User: The target is a DUF1048 domain-containing protein from Lactobacillales.

Target sequence: MSNFKALIKKVVGDKKEYKEYKRRIAALPVEYRQVFQEIEKYAWHFSDHSGANMFNALTDLLDLFEEGAANGTPIKNITGEKVGDFAETIVNEVAGKWTDKQKEKLNHQFSKQ

Starting binder: SKEKIFASIFIILIKKYKKEIGKEILSKEEKEDILIIFKMSYDEINKATGLSKEEFKKLMKKISDYLKEGDNKFDDSLIEYLLKN

Here is the predicted structure of the unmutated complex.
């Protein structure tokens, strides 16, 4: 399969995944949905080059919000008191994963003995 | 060219998206959704195009600007827009 054909298949698959993600957000009770959507806006606004890692992080957060809504967990127990600080933590964790990956590549590059 | 490959992929995505939702004119939210979907494939796009991180960011900004300008024609006009400096 050519690289172009494989790429188009990947992008079409991502569209399907993103559509399901949006459906799950819409199904949240309004209180949980509103907070999640503001975190999502913040996270994508500051995401430059880690789109797959960011989507995975937001999907993990969506799992927590769905669980919290089902169990009656107060939103403050999911995010902490300062939602903005929580959102920044997500952005920094996604950035750190990219940095850690580059660090490991550099470590392996010069590990010949 | 790298920019032509990038533009072709984006045009295909947008045409598939518009066909799926049955709309010719996209809302602001739908335009943002398309940008997010394209970003989700960042690694694969860079592998297929040979774009650097900075080149990718520049092209994504151009697409964002293009989507903000009224009529959204997703044909050779988009390719020409992305290729000009």
């Amino acid at each position: 399969m050519s690289n172009f054909k494989a790429l188009i298949k990947k992008v079409v698959g991502d569209k399907k995944e993103y559509k399901e993600y949006k459906r799950r957000i819409a199904a949240l009770p309004v209180e949980y949905r509103q907070v999640f959507q503001e975190i999502e806006k913040y996270a994508w606004h500051f995401s430059d080059h880690s789109g797959a890692n960011m989507f995975n992080a937001l999907t993990d957060l969506l799992d927590l919000f769905e669980e919290g809504a089902a169990n009656g967990t107060p939103i403050k127990n999911i995010t902490g008191e300062k939602v903005g600080d929580f959102a920044e933590t997500i952005v920094n964790e996604v950035a750190g994963k990219w940095t850690d990956k580059q660090k490991e590549k550099l470590n392996h590059q010069f590990s010949k003995q | 060219s790298k920019e032509k490959i990038f533009a072709s992929i984006f045009i295909i995505l947008i045409k598939k998206y518009k066909k799926e939702i049955g709309k010719e004119i996209l809302s602001k939210e739908e335009k943002e959704d398309i940008l997010i979907i394209f970003k989700m494939s960042y690694d694969e796009i860079n592998k297929a195009t040979g774009l650097s991180k900075e080149e990718f960011k520049k092209l994504m900004k151009k697409i964002s600007d293009y989507l903000k300008e009224g009529d959204n024609k997703f044909d050779d006009s988009l390719i020409e827009y992305l290729l000009k400096n």

All structures and binding outcomes here are computed, not measured.

The first variant swaps binder aspartate 33 to lysine and isoleucine 37 to threonine. Asp33 hydrogen-bonds to target Tyr18 and salt-bridges Lys22, while Ile37 lies against Asp14, Lys15 and Tyr18. Is it an improvement over the start?

Reply: No, it's a large predicted step backward, with no reliable bound structure. Lysine may repel target Lys22, and threonine offers less nonpolar surface.

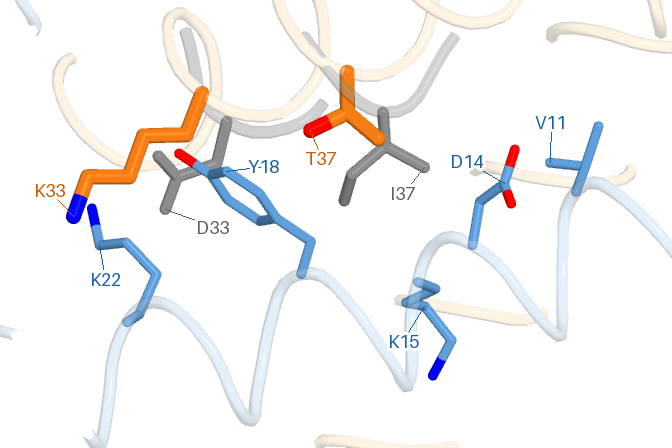
Isoleucine 37 to threonine and aspartate 33 to lysine, overlaid on the earlier pose, with old side chains gray, new ones orange and target residues, including Tyr18 and Lys22, blue. Each close-up shows one of several predicted models, with close polar atoms joined by dashes; the text goes by what most predictions agree on, which may be fewer bonds.

User: Binder Met40 rests on target Asp14, Tyr18 and Phe55, and Glu44 on target Lys10. Does swapping methionine 40 to leucine and glutamate 44 to tryptophan improve binding?

Reply: No, it makes predicted binding worse. The new contacts are uncertain, but leucine may fit differently, and tryptophan removes a negative charge beside the target's lysine.

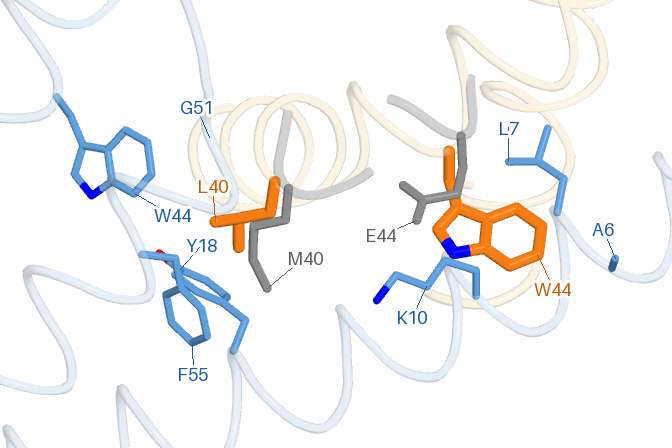
Methionine 40 to leucine and glutamate 44 to tryptophan, near target Lys10, Tyr18 and Phe55.

User: Binder Glu29 salt-bridges target Lys22, and Ser41 hydrogen-bonds to target Asp14. Does swapping glutamate 29 to glutamine and serine 41 to tryptophan leave binding unchanged?

Reply: No, predicted binding goes down sharply, and no dependable pose emerges. Glutamine cannot form a salt bridge, and tryptophan may be too bulky for serine's place.

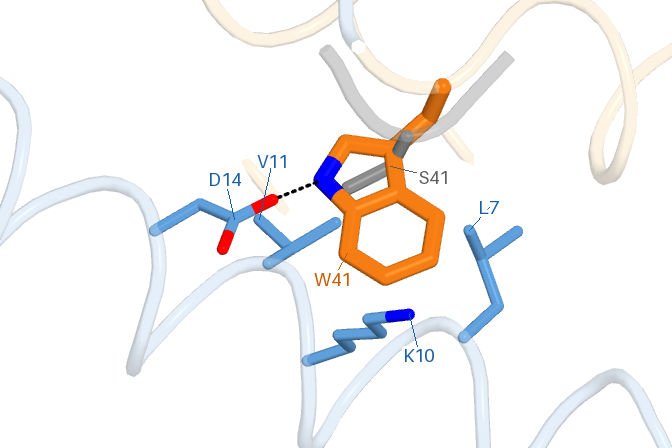
Serine 41 to tryptophan, near target Leu7, Lys10, Val11 and Asp14.

User: Binder Lys39 grazes target Trp44, Ser47, Gly51 and Ala52, while Met40 meets target Asp14, Tyr18 and Phe55. Is lysine 39 to histidine with methionine 40 to phenylalanine an improvement over the running best?

Reply: No, it's a large computed step backward, leaving the binder's placement unclear. A rigid ring may not fit where flexible methionine does, though either swap could be responsible.

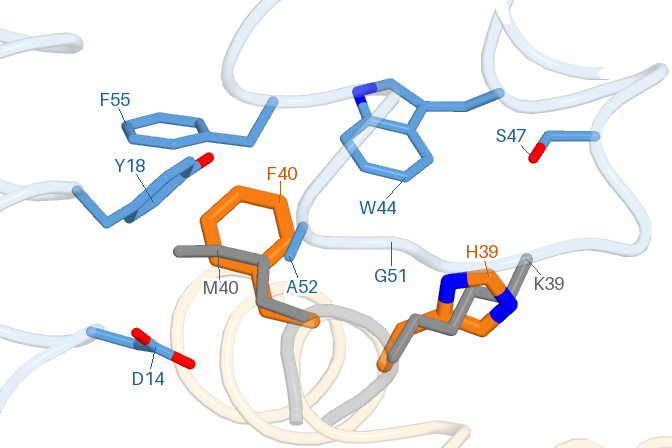
Methionine 40 to phenylalanine and lysine 39 to histidine, near target Tyr18, Trp44 and Phe55.

User: Binder Lys16 touches target Val12, and Tyr42 touches target His49. Does swapping lysine 16 to leucine and tyrosine 42 to proline improve binding?

Reply: No, modelled binding is far worse, with no trustworthy contacts to inspect. Proline lacks a backbone amide hydrogen and probably disrupts the binder's second helix.

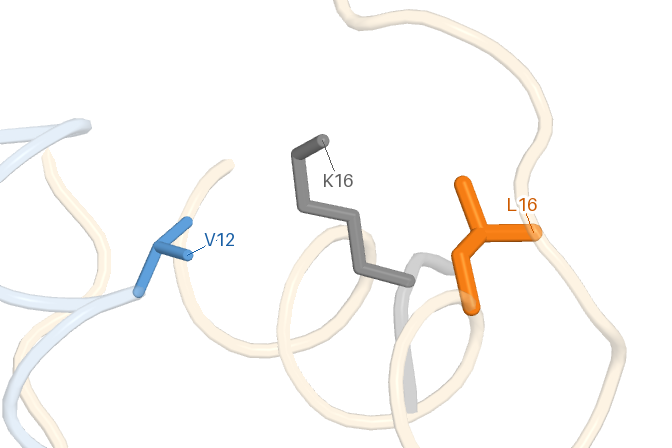
Lysine 16 to leucine, overlaid on the earlier pose beside target Val12.

User: Binder Glu20 salt-bridges target Lys15 and Lys19, and Tyr42 leans on target His49. Does swapping glutamate 20 to leucine and tyrosine 42 to histidine leave binding unchanged?

Reply: No, predicted binding goes down, so the start remains the running best. The pose is uncertain, but losing the acid between two target lysines is a plausible cost.

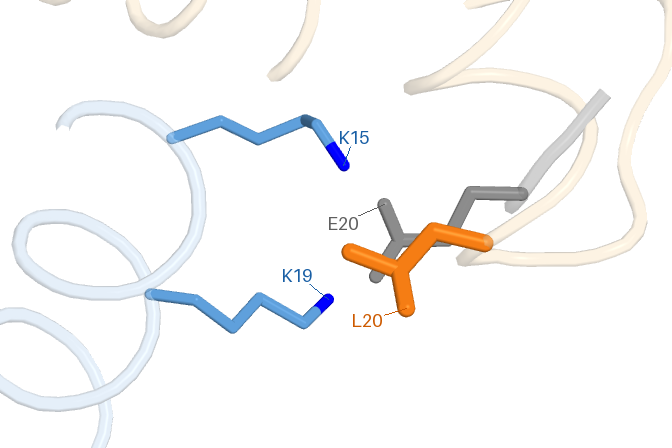
Glutamate 20 to leucine, near target Lys15 and Lys19.

User: Binder Glu20 pairs with those lysines, and Met40 contacts target Asp14, Tyr18 and Phe55. Is glutamate 20 to aspartate with methionine 40 to isoleucine an improvement?

Reply: Yes, a predicted improvement, and both swaps enter the running best. Both positions keep their partners. Binder Leu13 gains contact with target Lys15 and Ala48 with target Leu7, while Ile37 loses target Asp14. Shorter side chains may let the helices settle closer, though neither swap can be credited alone.

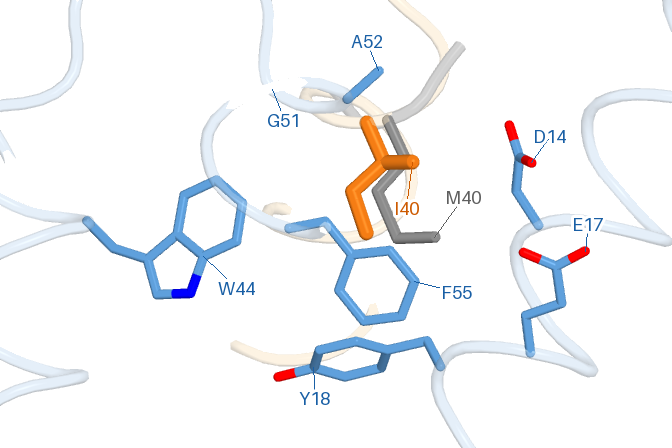
Methionine 40 to isoleucine, near target Asp14, Tyr18 and Phe55.

User: Binder Ile40 now sits against target Asp14, Tyr18 and Phe55, and Ser41 hydrogen-bonds to that aspartate. Does swapping isoleucine 40 to methionine and serine 41 to methionine improve binding?

Reply: No, it makes computed binding worse. Met40 keeps the same partners, and Met41 trades the hydrogen bond for contact with target Leu7, Lys10 and Val11. Among other shifts, binder Ile9 loses target Phe4 and Ile8, suggesting that the added bulk unsettles the first helix.

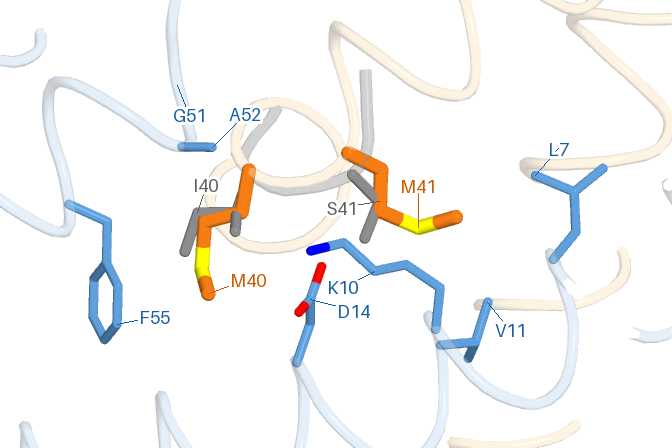
Isoleucine 40 to methionine and serine 41 to methionine, near target Leu7, Val11, Asp14 and Phe55.

User: Binder Ile40 has those same three partners, and Lys57 salt-bridges target Asp48. Does swapping isoleucine 40 to glutamine and lysine 57 to alanine leave binding unchanged?

Reply: No, predicted binding goes down, without a clear bound arrangement. Alanine gives up the charge pair, and polar glutamine probably suits the target's aromatic rings less well.

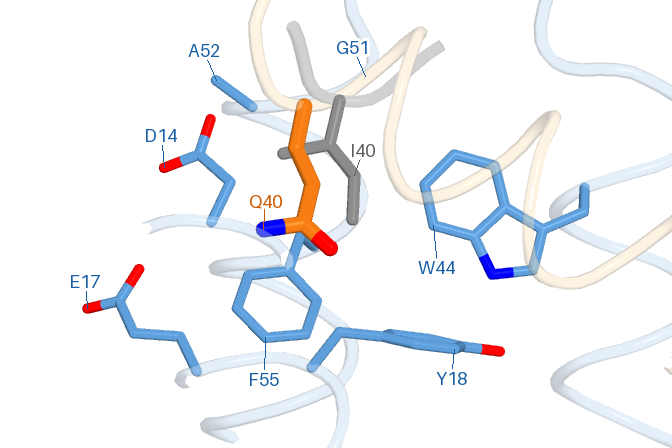
Isoleucine 40 to glutamine, near target Asp14, Tyr18 and Phe55.

User: Binder Lys16 touches target Val12, while binder Ile63 has no consistent contact. Is lysine 16 to aspartate with isoleucine 63 to leucine an improvement over the running best?

Reply: Yes, a large predicted improvement, and both swaps carry forward. Asp16 still touches target Val12 and adds a salt bridge to Lys15, while binder Leu63 stays off the interface. Replacing a positive charge with a negative one near a target lysine is the likeliest reason, although that swap is not tested alone.

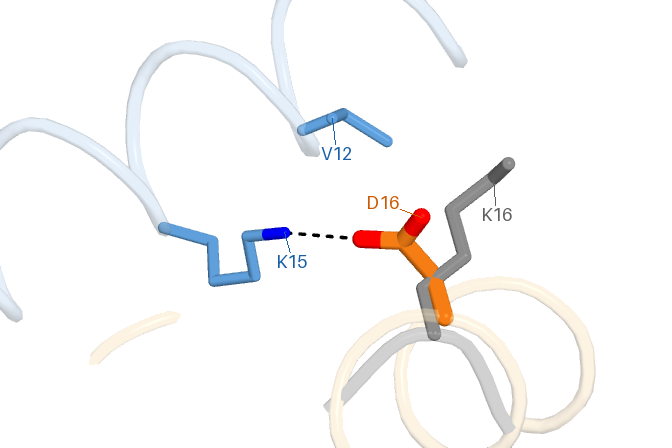
Lysine 16 to aspartate, near target Val12 and Lys15.

User: Binder Ile9 nestles against target Phe4, Leu7 and Ile8, and Asp20 pairs with target Lys15 and Lys19. Does swapping isoleucine 9 to glutamine and aspartate 20 to glutamine improve binding?

Reply: No, predicted binding is far worse, and the binder cannot be placed reliably. Polar but uncharged, glutamine probably serves neither the oily patch nor the lysines.

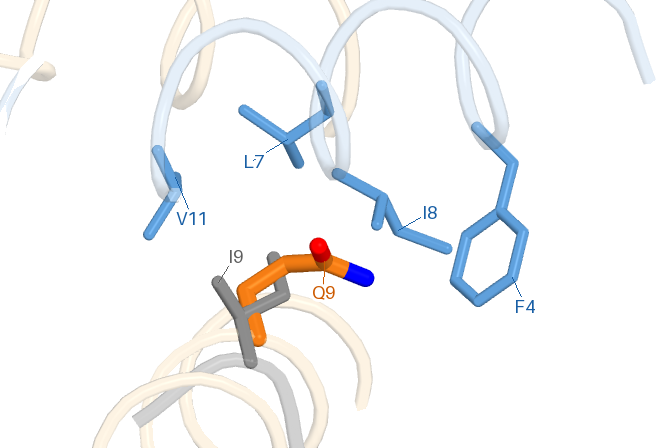
Isoleucine 9 to glutamine, near target Phe4, Leu7 and Ile8.

User: Binder Ile12 contacts target Phe4 and Ile8, and Ile37 contacts target Lys15 and Tyr18. Does swapping isoleucine 12 to methionine and isoleucine 37 to glutamate leave binding unchanged?

Reply: No, computed binding falls steeply. Met12 keeps only target Ile8, and binder Tyr17 loses target Lys15. Glu37 keeps both neighbours but forms no salt bridge, so it may bury a charge without compensation.

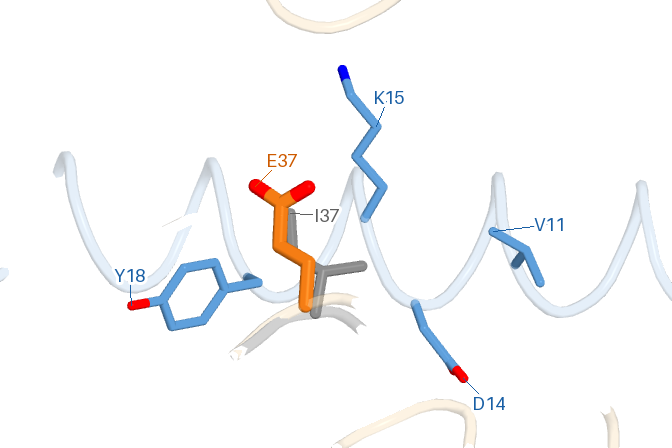
Isoleucine 37 to glutamate, near target Asp14, Lys15 and Tyr18.

User: Binder Ile21 only brushes target Lys19, as Ala48 does target Leu7. Is isoleucine 21 to valine with alanine 48 to phenylalanine an improvement?

Reply: Yes, a predicted improvement, and this variant becomes the running best. Phe48 reaches target Asn3, Phe4 and Leu7, binder Tyr42 gains target Ser50, and Val21 stays peripheral. The ring probably covers nonpolar surface that alanine cannot reach, though valine may contribute too.

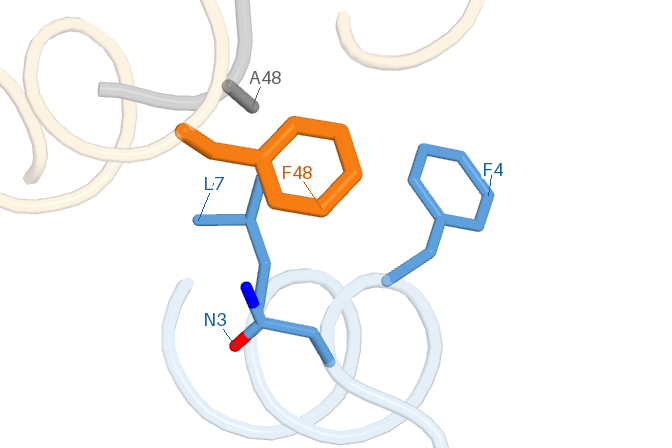
Alanine 48 to phenylalanine, near target Asn3, Phe4 and Leu7.

User: Binder Ile40 meets target Asp14, Tyr18 and Phe55, while Glu44 touches target Lys10 near the like-charged Asp14. Does swapping isoleucine 40 to tyrosine and glutamate 44 to aspartate improve binding?

Reply: No, modelled binding is far worse. Tyr40 keeps only target Phe55, and binder Ile37 loses target Asp14. Asp44 gains a salt bridge to target Lys10 but remains near Asp14. A poor fit for the ring may outweigh the new bridge.

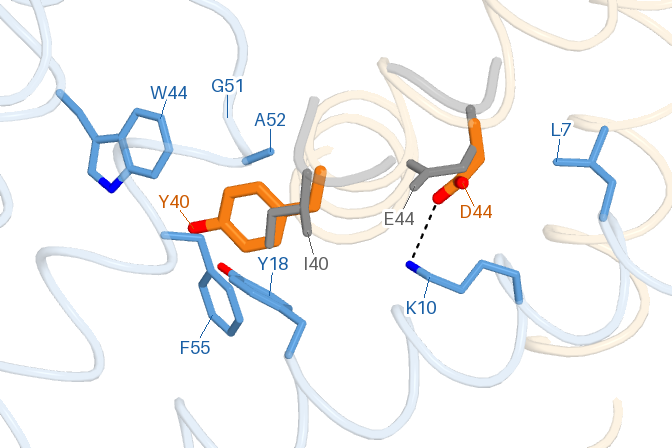
Isoleucine 40 to tyrosine and glutamate 44 to aspartate, near target Lys10, Tyr18 and Phe55.

User: Binder Ile36 lies on target Tyr18 and Trp44, and Ile40 on target Asp14, Tyr18 and Phe55. Does swapping isoleucine 36 to phenylalanine and isoleucine 40 to aspartate leave binding unchanged?

Reply: No, predicted binding drops sharply, with no convincing pose. Asp40 would put charge beside the target's aromatics and Asp14, and Phe36 may crowd the site.

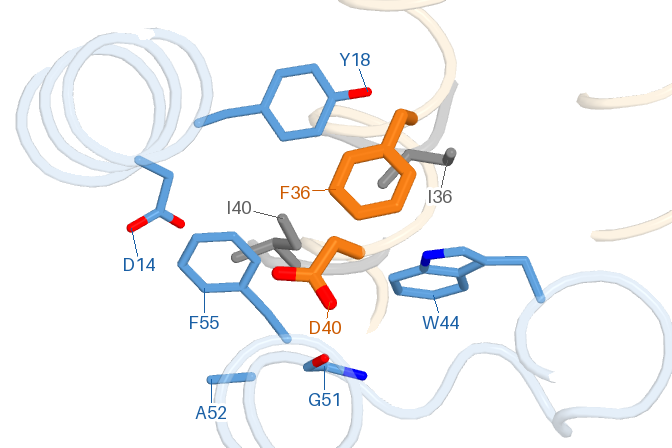
Isoleucine 40 to aspartate and isoleucine 36 to phenylalanine, near target Asp14, Tyr18, Trp44 and Phe55.

User: With both binder isoleucines on that aromatic cluster, is isoleucine 36 to leucine with isoleucine 40 to tyrosine an improvement over the running best?

Reply: No, it's a large predicted step backward, and the contacts are unresolved. Both variants carrying Tyr40 fare badly, which suggests the ring is too large without clearing leucine of blame.

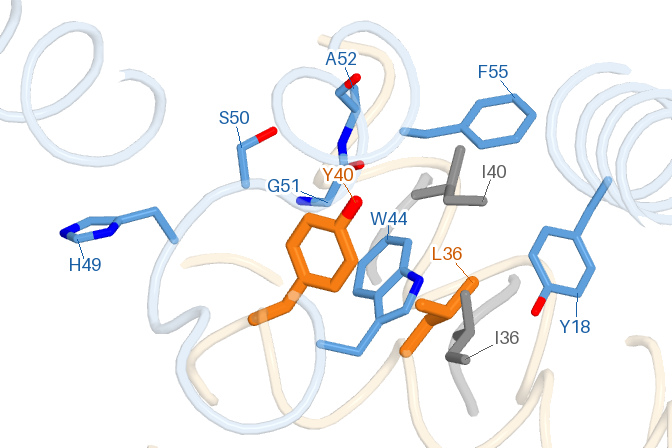
Isoleucine 40 to tyrosine and isoleucine 36 to leucine, overlaid on the earlier pose near target Tyr18, Trp44 and Phe55.

User: Binder Asp20 salt-bridges target Lys15 and Lys19, and Glu44 rests on target Lys10. Does swapping aspartate 20 to tyrosine and glutamate 44 to tryptophan improve binding?

Reply: No, it makes predicted binding worse. Tyr20 touches both lysines without salt bridges, and the new tryptophan covers target Ala6, Leu7 and Lys10. Target Lys19 gains a hydrogen bond from binder Tyr17 and a salt bridge from binder Asp33, but these apparently do not repay the lost acids.

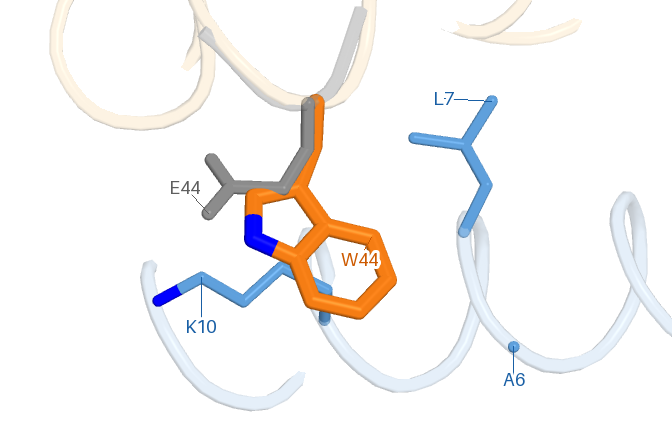
Glutamate 44 to tryptophan, near target Ala6, Leu7 and Lys10.

User: Binder Ile36 and Ile40 together cover target Asp14, Tyr18, Trp44 and Phe55. Does swapping isoleucine 36 to threonine and isoleucine 40 to methionine leave binding unchanged?

Reply: No, computed binding goes far down. The binder shifts, neither new residue holds a consistent contact, and binder Lys39 loses its backbone hydrogen bond to target Gly51. Earlier designs stay seated with Met40, so the smaller, more polar Thr36 is the likelier cause.

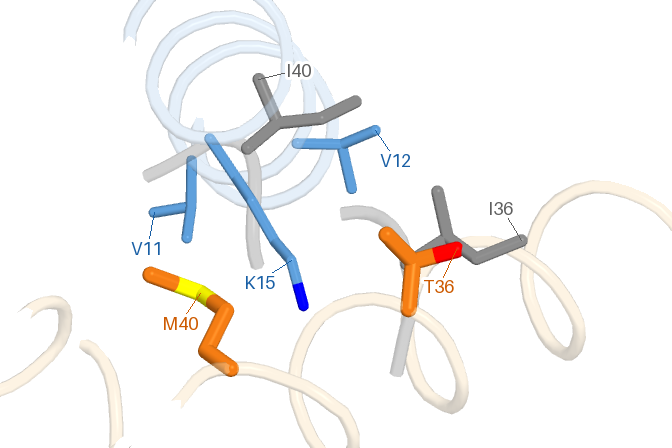
Isoleucine 40 to methionine and isoleucine 36 to threonine, with the old binder overlaid on the new pose near target Val11, Val12 and Lys15.

User: Binder Ile36 contacts target Tyr18 and Trp44, and Lys39 makes that backbone bond to target Gly51. Is isoleucine 36 to methionine with lysine 39 to serine an improvement?

Reply: No, it's a predicted step backward. Met36 keeps both partners, but Ser39 only skims target Gly51, and binder Asp33 loses its hydrogen bond to target Tyr18. Serine has the same backbone groups as lysine, so the loss may reflect altered seating of the helix.

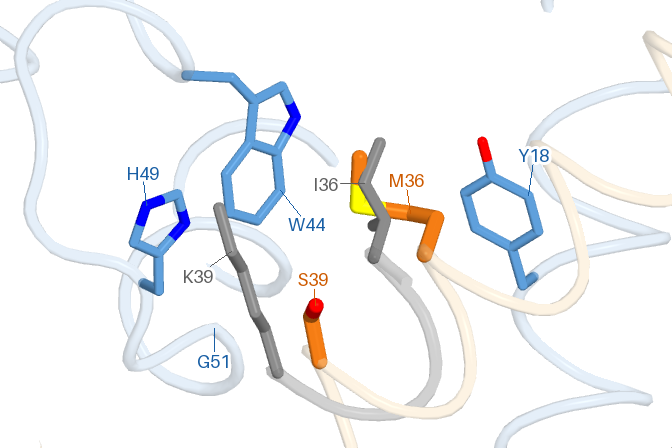
Isoleucine 36 to methionine and lysine 39 to serine, near target Tyr18, Trp44 and Gly51.

User: Which design is best overall, and what does this target want?

Reply: The best carries Asp16, Asp20, Val21, Ile40, Phe48 and Leu63. It is predicted to bind far better than the start, with a confidently modelled interface.

Final binder: SKEKIFASIFIILIKDYKKDVGKEILSKEEKEDILIIFKISYDEINKFTGLSKEEFKKLMKKLSDYLKEGDNKFDDSLIEYLLKN

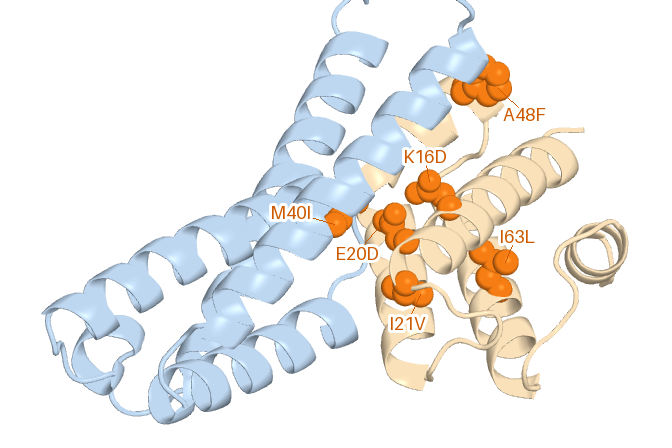
The final complex, with the target pale blue, the binder pale orange and side chains that differ from the start as orange spheres.

The predictions favor nonpolar side chains on two target patches. Binder Ile9, Ile12, Leu13 and Phe48 cover target Phe4, Leu7, Ile8 and Val11, with room for a ring at position 48. Binder Ile36, Ile37 and Ile40 meet the cluster of target Tyr18, Trp44 and Phe55, where compact, branched isoleucine fares best.

Around these patches, they favor acids at binder positions 16 and 20 facing target Lys15 and Lys19, and binder Lys57 facing target Asp48. The best design also keeps hydrogen bonds from binder Asp33, Ser41 and the Lys39 backbone to target Tyr18, Asp14 and Gly51, respectively.

Because the swaps come in pairs, each preference is an inference. The predictions argue against rings at binder position 40, polar or charged residues at 9, 36, 37 and 40, bulk at 41, proline within the second helix, and giving up the acid at 20.